# Side-chain substitutions in a nanobody against a DUF4286 family protein

Target, a DUF4286 family protein from Natronoarchaeaceae: MTGGGYRYELTCKVDPEHERAYRNTMAESVLRWFAIERLGGFRPLAELDGNAVRIQFEFPDRQALDTFVSSEANQKSLAALRSVCERVESHCWEPGAVTLDSGSSSVSPQAEMAVPEEISE

Starting nanobody, numbered sequentially along the chain: QVQLVESGGGLAKPGGSLRLSCVATGTTGVPLSRGWYRQAPGKDRELVAEIVVGSILIYADSVKGRFTISRDDAKNAVYLQMSDLKSEDTAVYYCNIKLLRFSGPGFEIGDYWGQGTRVTVSS

Co-folded model of the target and the binder:
Amino acid sequence: MTGGGYRYELTCKVDPEHERAYRNTMAESVLRWFAIERLGGFRPLAELDGNAVRIQFEFPDRQALDTFVSSEANQKSLAALRSVCERVESHCWEPGAVTLDSGSSSVSPQAEMAVPEEISE
Amino acid sequence: QVQLVESGGGLAKPGGSLRLSCVATGTTGVPLSRGWYRQAPGKDRELVAEIVVGSILIYADSVKGRFTISRDDAKNAVYLQMSDLKSEDTAVYYCNIKLLRFSGPGFEIGDYWGQGTRVTVSS
Repeated sequence: MTGGGYRYELTCKVDPEHERAYRNTMAESVLRWFAIERLGGFRPLAELDGNAVRIQFEFPDRQALDTFVSSEANQKSLAALRSVCERVESHCWEPGAVTLDSGSSSVSPQAEMAVPEEISE
Repeated sequence: QVQLVESGGGLAKPGGSLRLSCVATGTTGVPLSRGWYRQAPGKDRELVAEIVVGSILIYADSVKGRFTISRDDAKNAVYLQMSDLKSEDTAVYYCNIKLLRFSGPGFEIGDYWGQGTRVTVSS
């Protein structure tokens, strides 16, 4: 495991009657997120066969996560999204671990960090 | 495929003017921001000016009153008018565009950079 993996998840259930307002509000929110210090990155996920989006934010440690959660940027984004979405939820997560009982194995869980080749465009 | 081409850099005298242009092709979606960054030798890249969603203009303190950012949506272009140039404005200037594309409630973000155009202000 890396030293990071703290996560904030924001889930928005979009109200079809407010789609244009939602898009404008989300665009402003995304712009604010680019300015957040110590944010490792964020990834939007769309609900399959549904009308929700979930944005996952990655942080290196608890302090960075807590600072983001209390930030003016996050509070503005939450307030604005709540005004145009049917539902807005947020959750904070700490990293978990998997311990493998294999005294003879040396395979590293970090294998997902190395994927060289597929691309050639 | 998004491509950004900067132009308009070159050599200027102190007090002079230059106009940078950035023309984008292959863009789809909503521009979250469009703007200019610069990087002088040995220094970190810094924001110079940008137009953000909501038509808000942002300038670095060091260029306020001297530089003006503008856009031409028909040409898919963003411009930086630089006036009263100073030696400390010498840098490579980069165009940056962040695009947001919605698909239902979901979205994708692209962060695109040009190759840079050099501005030199001779003392």

Every structure and effect described here was predicted, and none was measured.

1. The first design carried p.Gly104Asn + p.Pro105Arg + p.Gly106Ala in CDR3. Pro105 had packed against target Val14, Asn51 and Ala52, its backbone hydrogen-bonded to Tyr22, while the glycines only grazed the target. Against the starting design, predicted binding was about equal, and the substitutions were not kept. Arg105 retained the hydrogen bond and formed a salt bridge with target Glu19, and Ala106 met target Pro44, Leu45 and Ala46. Contacts lost elsewhere may have offset these additions.

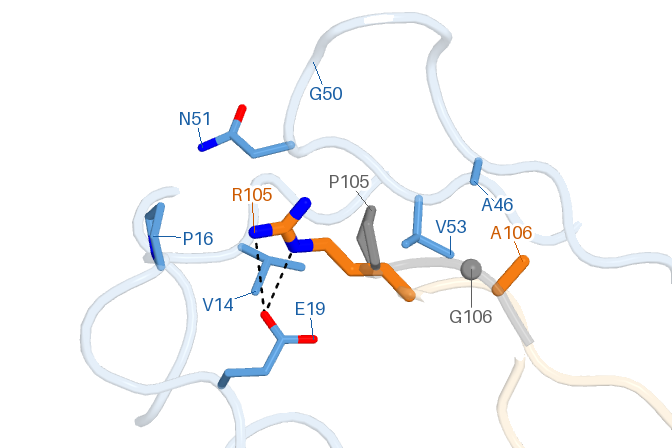
Close-up of p.Pro105Arg + p.Gly106Ala near target Val14, Glu19 and Ala46, with old side chains gray, new ones orange and target residues blue. In every panel, a dashed line is a polar contact in that particular model; the text goes by what most predictions agree on, which may be fewer bonds.

2. The substitution p.Phe107Gly removed a CDR3 ring that lay against target Met26, Val30, Pro44, Val53 and Ile55. The variant was dropped, being predicted to bind far worse. No reliable binding pose emerged. The ring had bridged a target helix and the neighboring strands, so it probably served as a hydrophobic anchor.

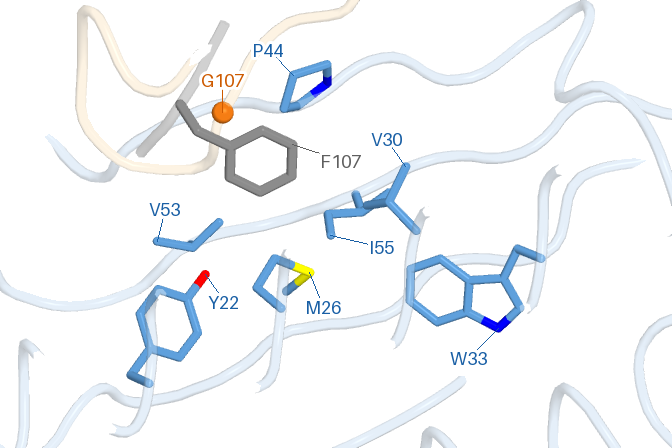
Close-up of p.Phe107Gly with target Met26, Val30, Pro44 and Ile55.

3. Next came p.Phe102Asn + p.Gly106Asn + p.Phe107Ile. In CDR3, Phe102 had rested on target Tyr22, Arg23 and Met26, Gly106 had brushed Ala46 and Val53, and Phe107 had covered the patch around Met26 and Ile55. Predicted binding was far weaker than that of the starting design. The nanobody could not be placed with confidence. Losing both aromatic rings was a plausible cause, although no substitution was isolated.

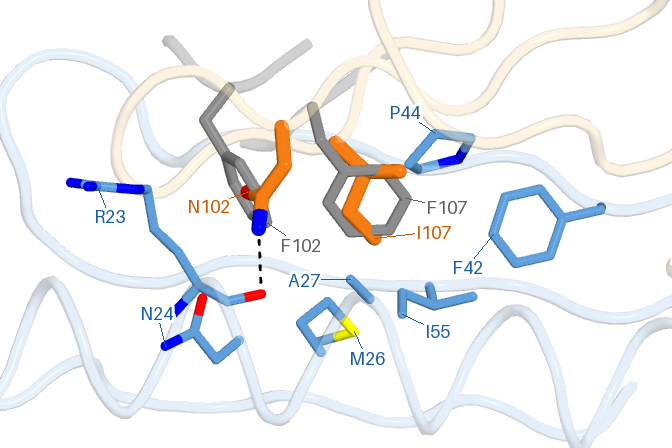
Close-up of p.Phe102Asn + p.Phe107Ile with target Arg23, Met26, Phe42 and Ile55.

4. With p.Pro105Gly, the design lost the proline ring that sat against target Val14, Asn51 and Ala52. If it were adopted, the target was expected to be held far more weakly, so it was set aside. The pose became uncertain. Since the arginine-containing design had held up, proline itself seemed dispensable; glycine probably left too little packing and too much loop flexibility.

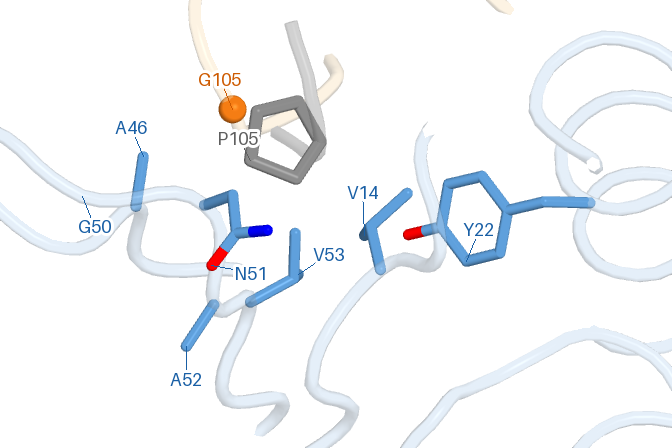
Close-up of p.Pro105Gly with target Val14, Tyr22, Asn51 and Ala52.

5. The substitution p.Pro105Leu put a branched hydrophobic side chain at the same site beside target Val14 and Asn51. Compared with the starting design, it was computed to be equivalent and was not retained. Leu105 packed against target Val14, Glu19, Tyr22 and Asn51 and preserved the backbone hydrogen bond. Its extra reach may have compensated for the loss of proline's rigidity.

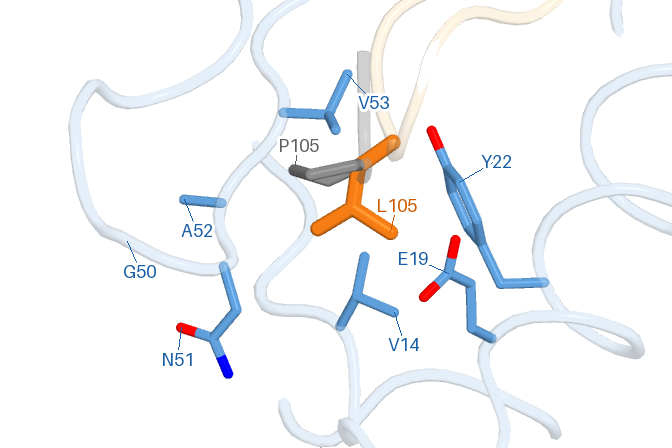
Close-up of p.Pro105Leu with target Val14, Glu19, Tyr22 and Asn51.

6. In p.Leu100Phe, a ring replaced the CDR3 leucine that touched target Ala27. The variant brought neither gain nor loss in predicted binding, and leucine stayed. Phe100 also reached target Val30, but other contacts slipped, including that of Pro105 with target Val14. This stretch of helix apparently accommodated extra bulk without rewarding it.

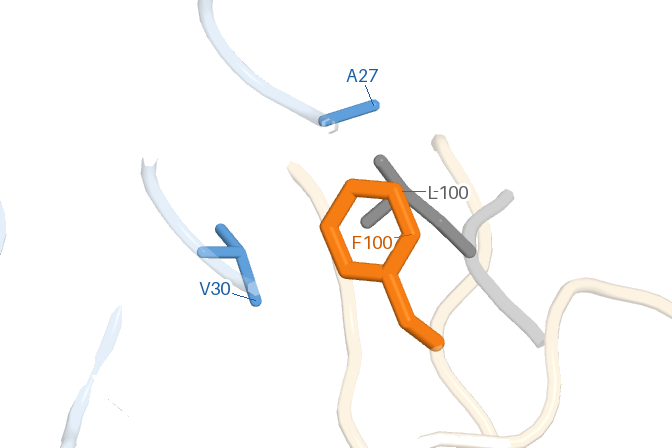
Close-up of p.Leu100Phe with target Ala27 and Val30.

7. The design p.Phe102Asn + p.Pro105Ile + p.Ile109Trp altered the CDR3 residues at target Arg23 and Met26, at Val14 and Asn51, and at Val30, Phe34 and Phe42, respectively. Its modelled binding fell far below that of the starting design, which remained in place. No dependable pose was found. Suspicion fell on Asn102, shared with design 3, but the beta-branched Ile105 or bulky Trp109 could also have disrupted the loop.

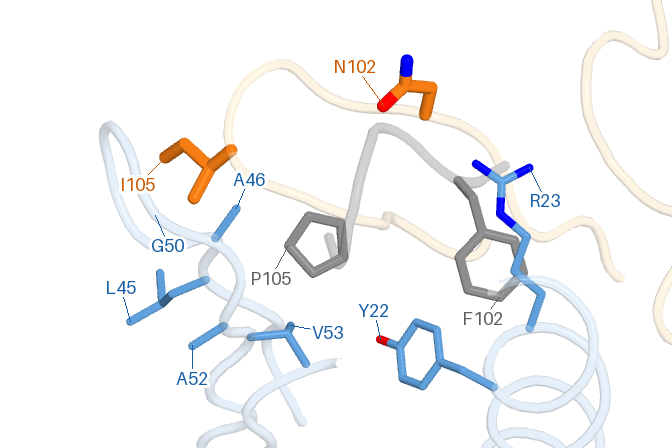
Close-up of p.Phe102Asn + p.Pro105Ile overlaid on the earlier design's pose, with target Tyr22, Arg23 and Val53.

8. The combination p.Val53Ala + p.Lys98His + p.Pro105Leu spanned CDR2 and CDR3. Binder Val53 had touched target Glu28 and Leu31, Lys98 had lain on Phe34, and Pro105 had sat beside Val14. With these adopted, the target was predicted to be held more tightly, and this became the best design so far. Ala53 kept target Leu31, His98 kept Phe34, Leu105 packed as in design 5, and binder Val52 gained Ala35. Because Leu105 alone had been neutral, the benefit probably involved the other substitutions. A smaller residue at 53 may have eased the approach to the helix, or histidine may have suited the Phe34 ring better than charged lysine.

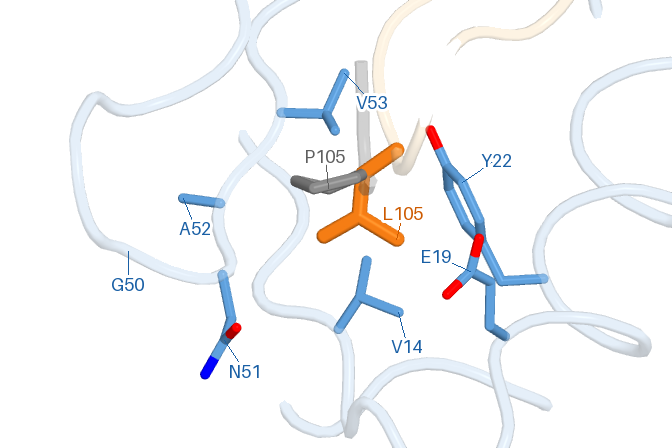
Close-up of p.Pro105Leu with target Val14, Glu19, Tyr22 and Asn51.

9. Onto that design went p.Leu32Trp + p.Phe102Leu + p.Ser103Asn. Leu32 in CDR1 now packed against target Val30, Leu31 and Phe34, Phe102 lay along Arg23, Met26 and Ala27, and Ser103 skimmed Arg23. Against the best design so far, the prediction was far worse, and nothing was kept. The model offered no trustworthy pose. Tryptophan may have crowded the helix, or leucine may have covered too little of it; these effects could not be separated.

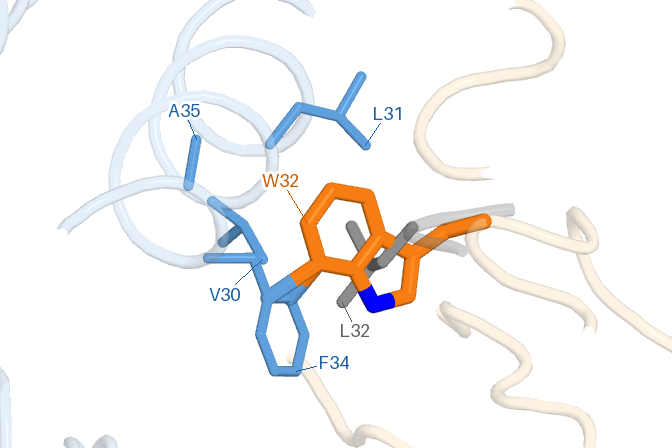
Close-up of p.Leu32Trp with target Val30, Leu31, Phe34 and Ala35.

10. The design p.Phe102Tyr + p.Ser103Asp + p.Leu105Trp changed the two residues beside target Arg23 and the leucine beside Val14 and Tyr22. This variant was discarded, with weaker binding predicted. Tyr102 hydrogen-bonded to the backbone of target Arg23 but no longer packed on Met26 or Ala27. Asp103 made no lasting contact despite the nearby arginine, while Trp105 extended to target Pro16. Lost hydrophobic packing at 102 may have outweighed the additions.

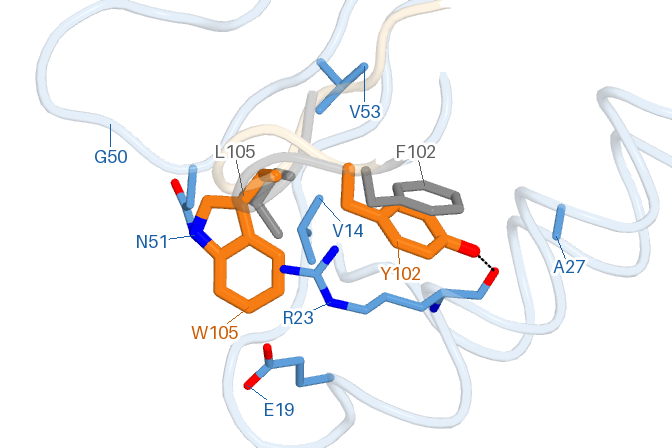
Close-up of p.Phe102Tyr + p.Leu105Trp with target Val14, Glu19, Arg23 and Ala27.

11. On its own, p.Leu32Phe enlarged the CDR1 side chain facing target Val30, Leu31 and Phe34. Its computed binding was far weaker than that of the best design so far, so Leu32 remained. Phe32 touched the same residues, and the contacts therefore did not explain the loss. A rigid ring may have fitted poorly where leucine fitted snugly, which would also be consistent with design 9.

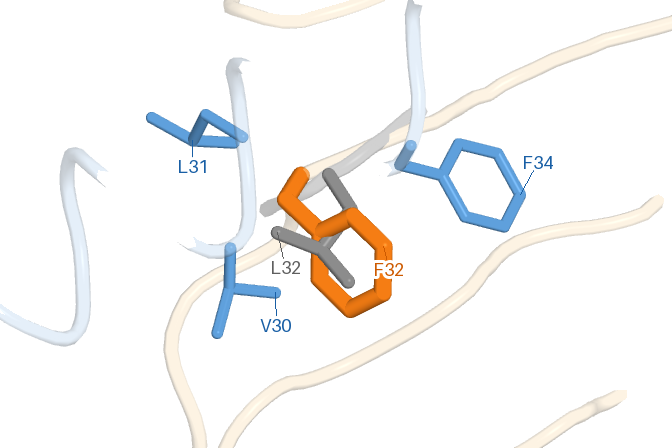
Close-up of p.Leu32Phe with target Val30, Leu31 and Phe34.

12. The substitution p.Ser33Ala removed the hydroxyl from a CDR1 residue in glancing contact with target Phe34. With it, the target was expected to be held about equally tightly, and serine was retained. Ala33 packed against that ring, but exchanging one small side chain for another probably altered too little surface to matter.

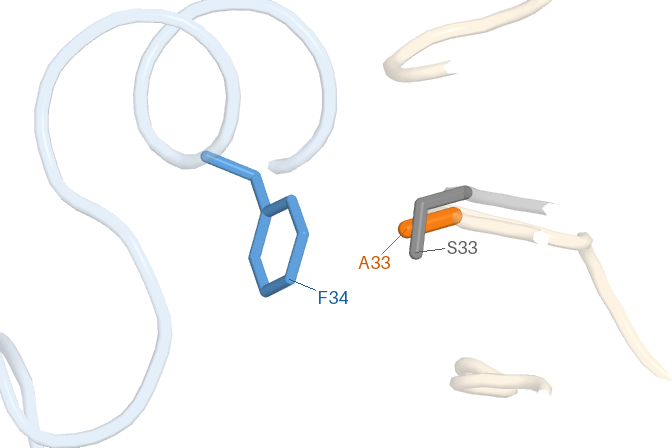
Close-up of p.Ser33Ala with target Phe34.

13. In p.Gly106Asn, a side chain was added where CDR3 passed lightly over target Ala46 and Val53. Relative to the best design so far, it was predicted to bind better and was carried forward. Asn106 packed against target Pro44 and Ala46, perhaps filling space along the strand and steadying the loop. Ala106 had made similar contacts in design 1 without a net gain, so side-chain identity or the accompanying substitutions probably mattered. Asn106 now also seemed an unlikely cause of the loss in design 3.

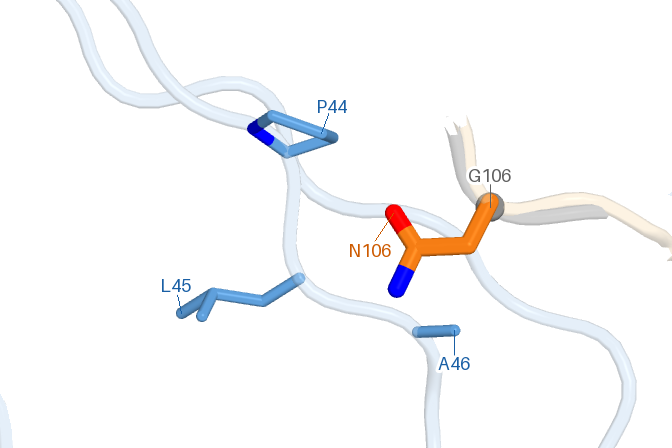
Close-up of p.Gly106Asn with target Pro44, Leu45 and Ala46.

14. The design p.Leu32Asp + p.Phe102Trp + p.Phe107Leu replaced the residues covering target Val30, Leu31 and Phe34, the helix around Arg23, and the patch from Met26 to Phe42 and Ile55. The variant was rejected, its predicted binding being far worse. Trp102 still lay on the helix, but Asp32 kept only target Leu31 and Leu107 only Val30. The pose shifted, breaking the salt bridge from binder Glu50 to target Arg38 and the backbone hydrogen bond from Leu105 to Tyr22. A charge against a nonpolar surface and a smaller anchor were both plausible causes.

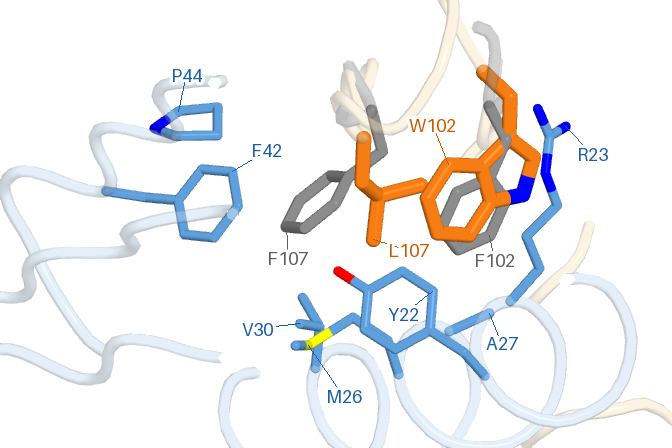
Close-up of p.Phe102Trp + p.Phe107Leu with target Arg23, Met26, Val30 and Phe42.

15. The substitution p.Gly104Ser changed a CDR3 residue whose backbone was by then hydrogen-bonded to target Arg23. Modelled binding was on par with that of the best design so far, and glycine stayed. Ser104 preserved the bond, which presumably depended little on the side chain.

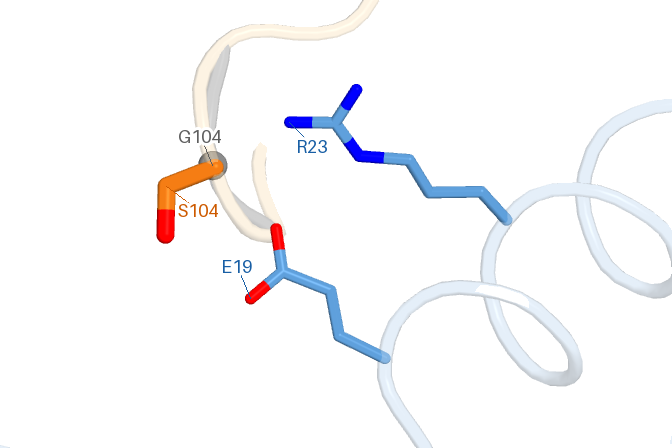
Close-up of p.Gly104Ser with target Glu19 and Arg23.

The best design overall was design 13, carrying p.Val53Ala + p.Lys98His + p.Pro105Leu + p.Gly106Asn. Its interface was modelled with confidence, and it was predicted to bind far better than the starting nanobody.

Final sequence: QVQLVESGGGLAKPGGSLRLSCVATGTTGVPLSRGWYRQAPGKDRELVAEIVAGSILIYADSVKGRFTISRDDAKNAVYLQMSDLKSEDTAVYYCNIHLLRFSGLNFEIGDYWGQGTRVTVSS

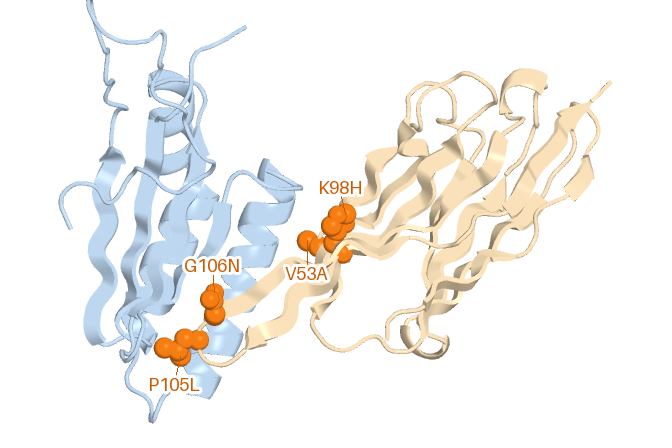
The whole final complex, with the target pale blue, the binder pale orange and side chains that differ from the start as orange spheres.

The predictions favored a binder that covered the target's hydrophobic helix face and adjoining strands with closely fitting side chains. Phe107 against target Met26, Val30, Phe42, Pro44 and Ile55, and Leu32 against Val30, Leu31 and Phe34, appeared to carry the interface. Phe102 also looked worth keeping, although it was never changed alone. Position 105 needed a side chain beside target Val14 and Tyr22, with proline or leucine serving, and asparagine was favored at 106. Ala53 and His98 were supported only together with Leu105. Polar links ran from the CDR3 backbone to target Tyr22 and Arg23, and from Glu50 to target Arg38, while positions 33, 100 and 104 tolerated modest changes. The predictions argued against glycine at 105 or 107 and an aromatic ring at 32 and, less directly, against a charge at 32, aliphatic replacements at 107 and polar residues at 102.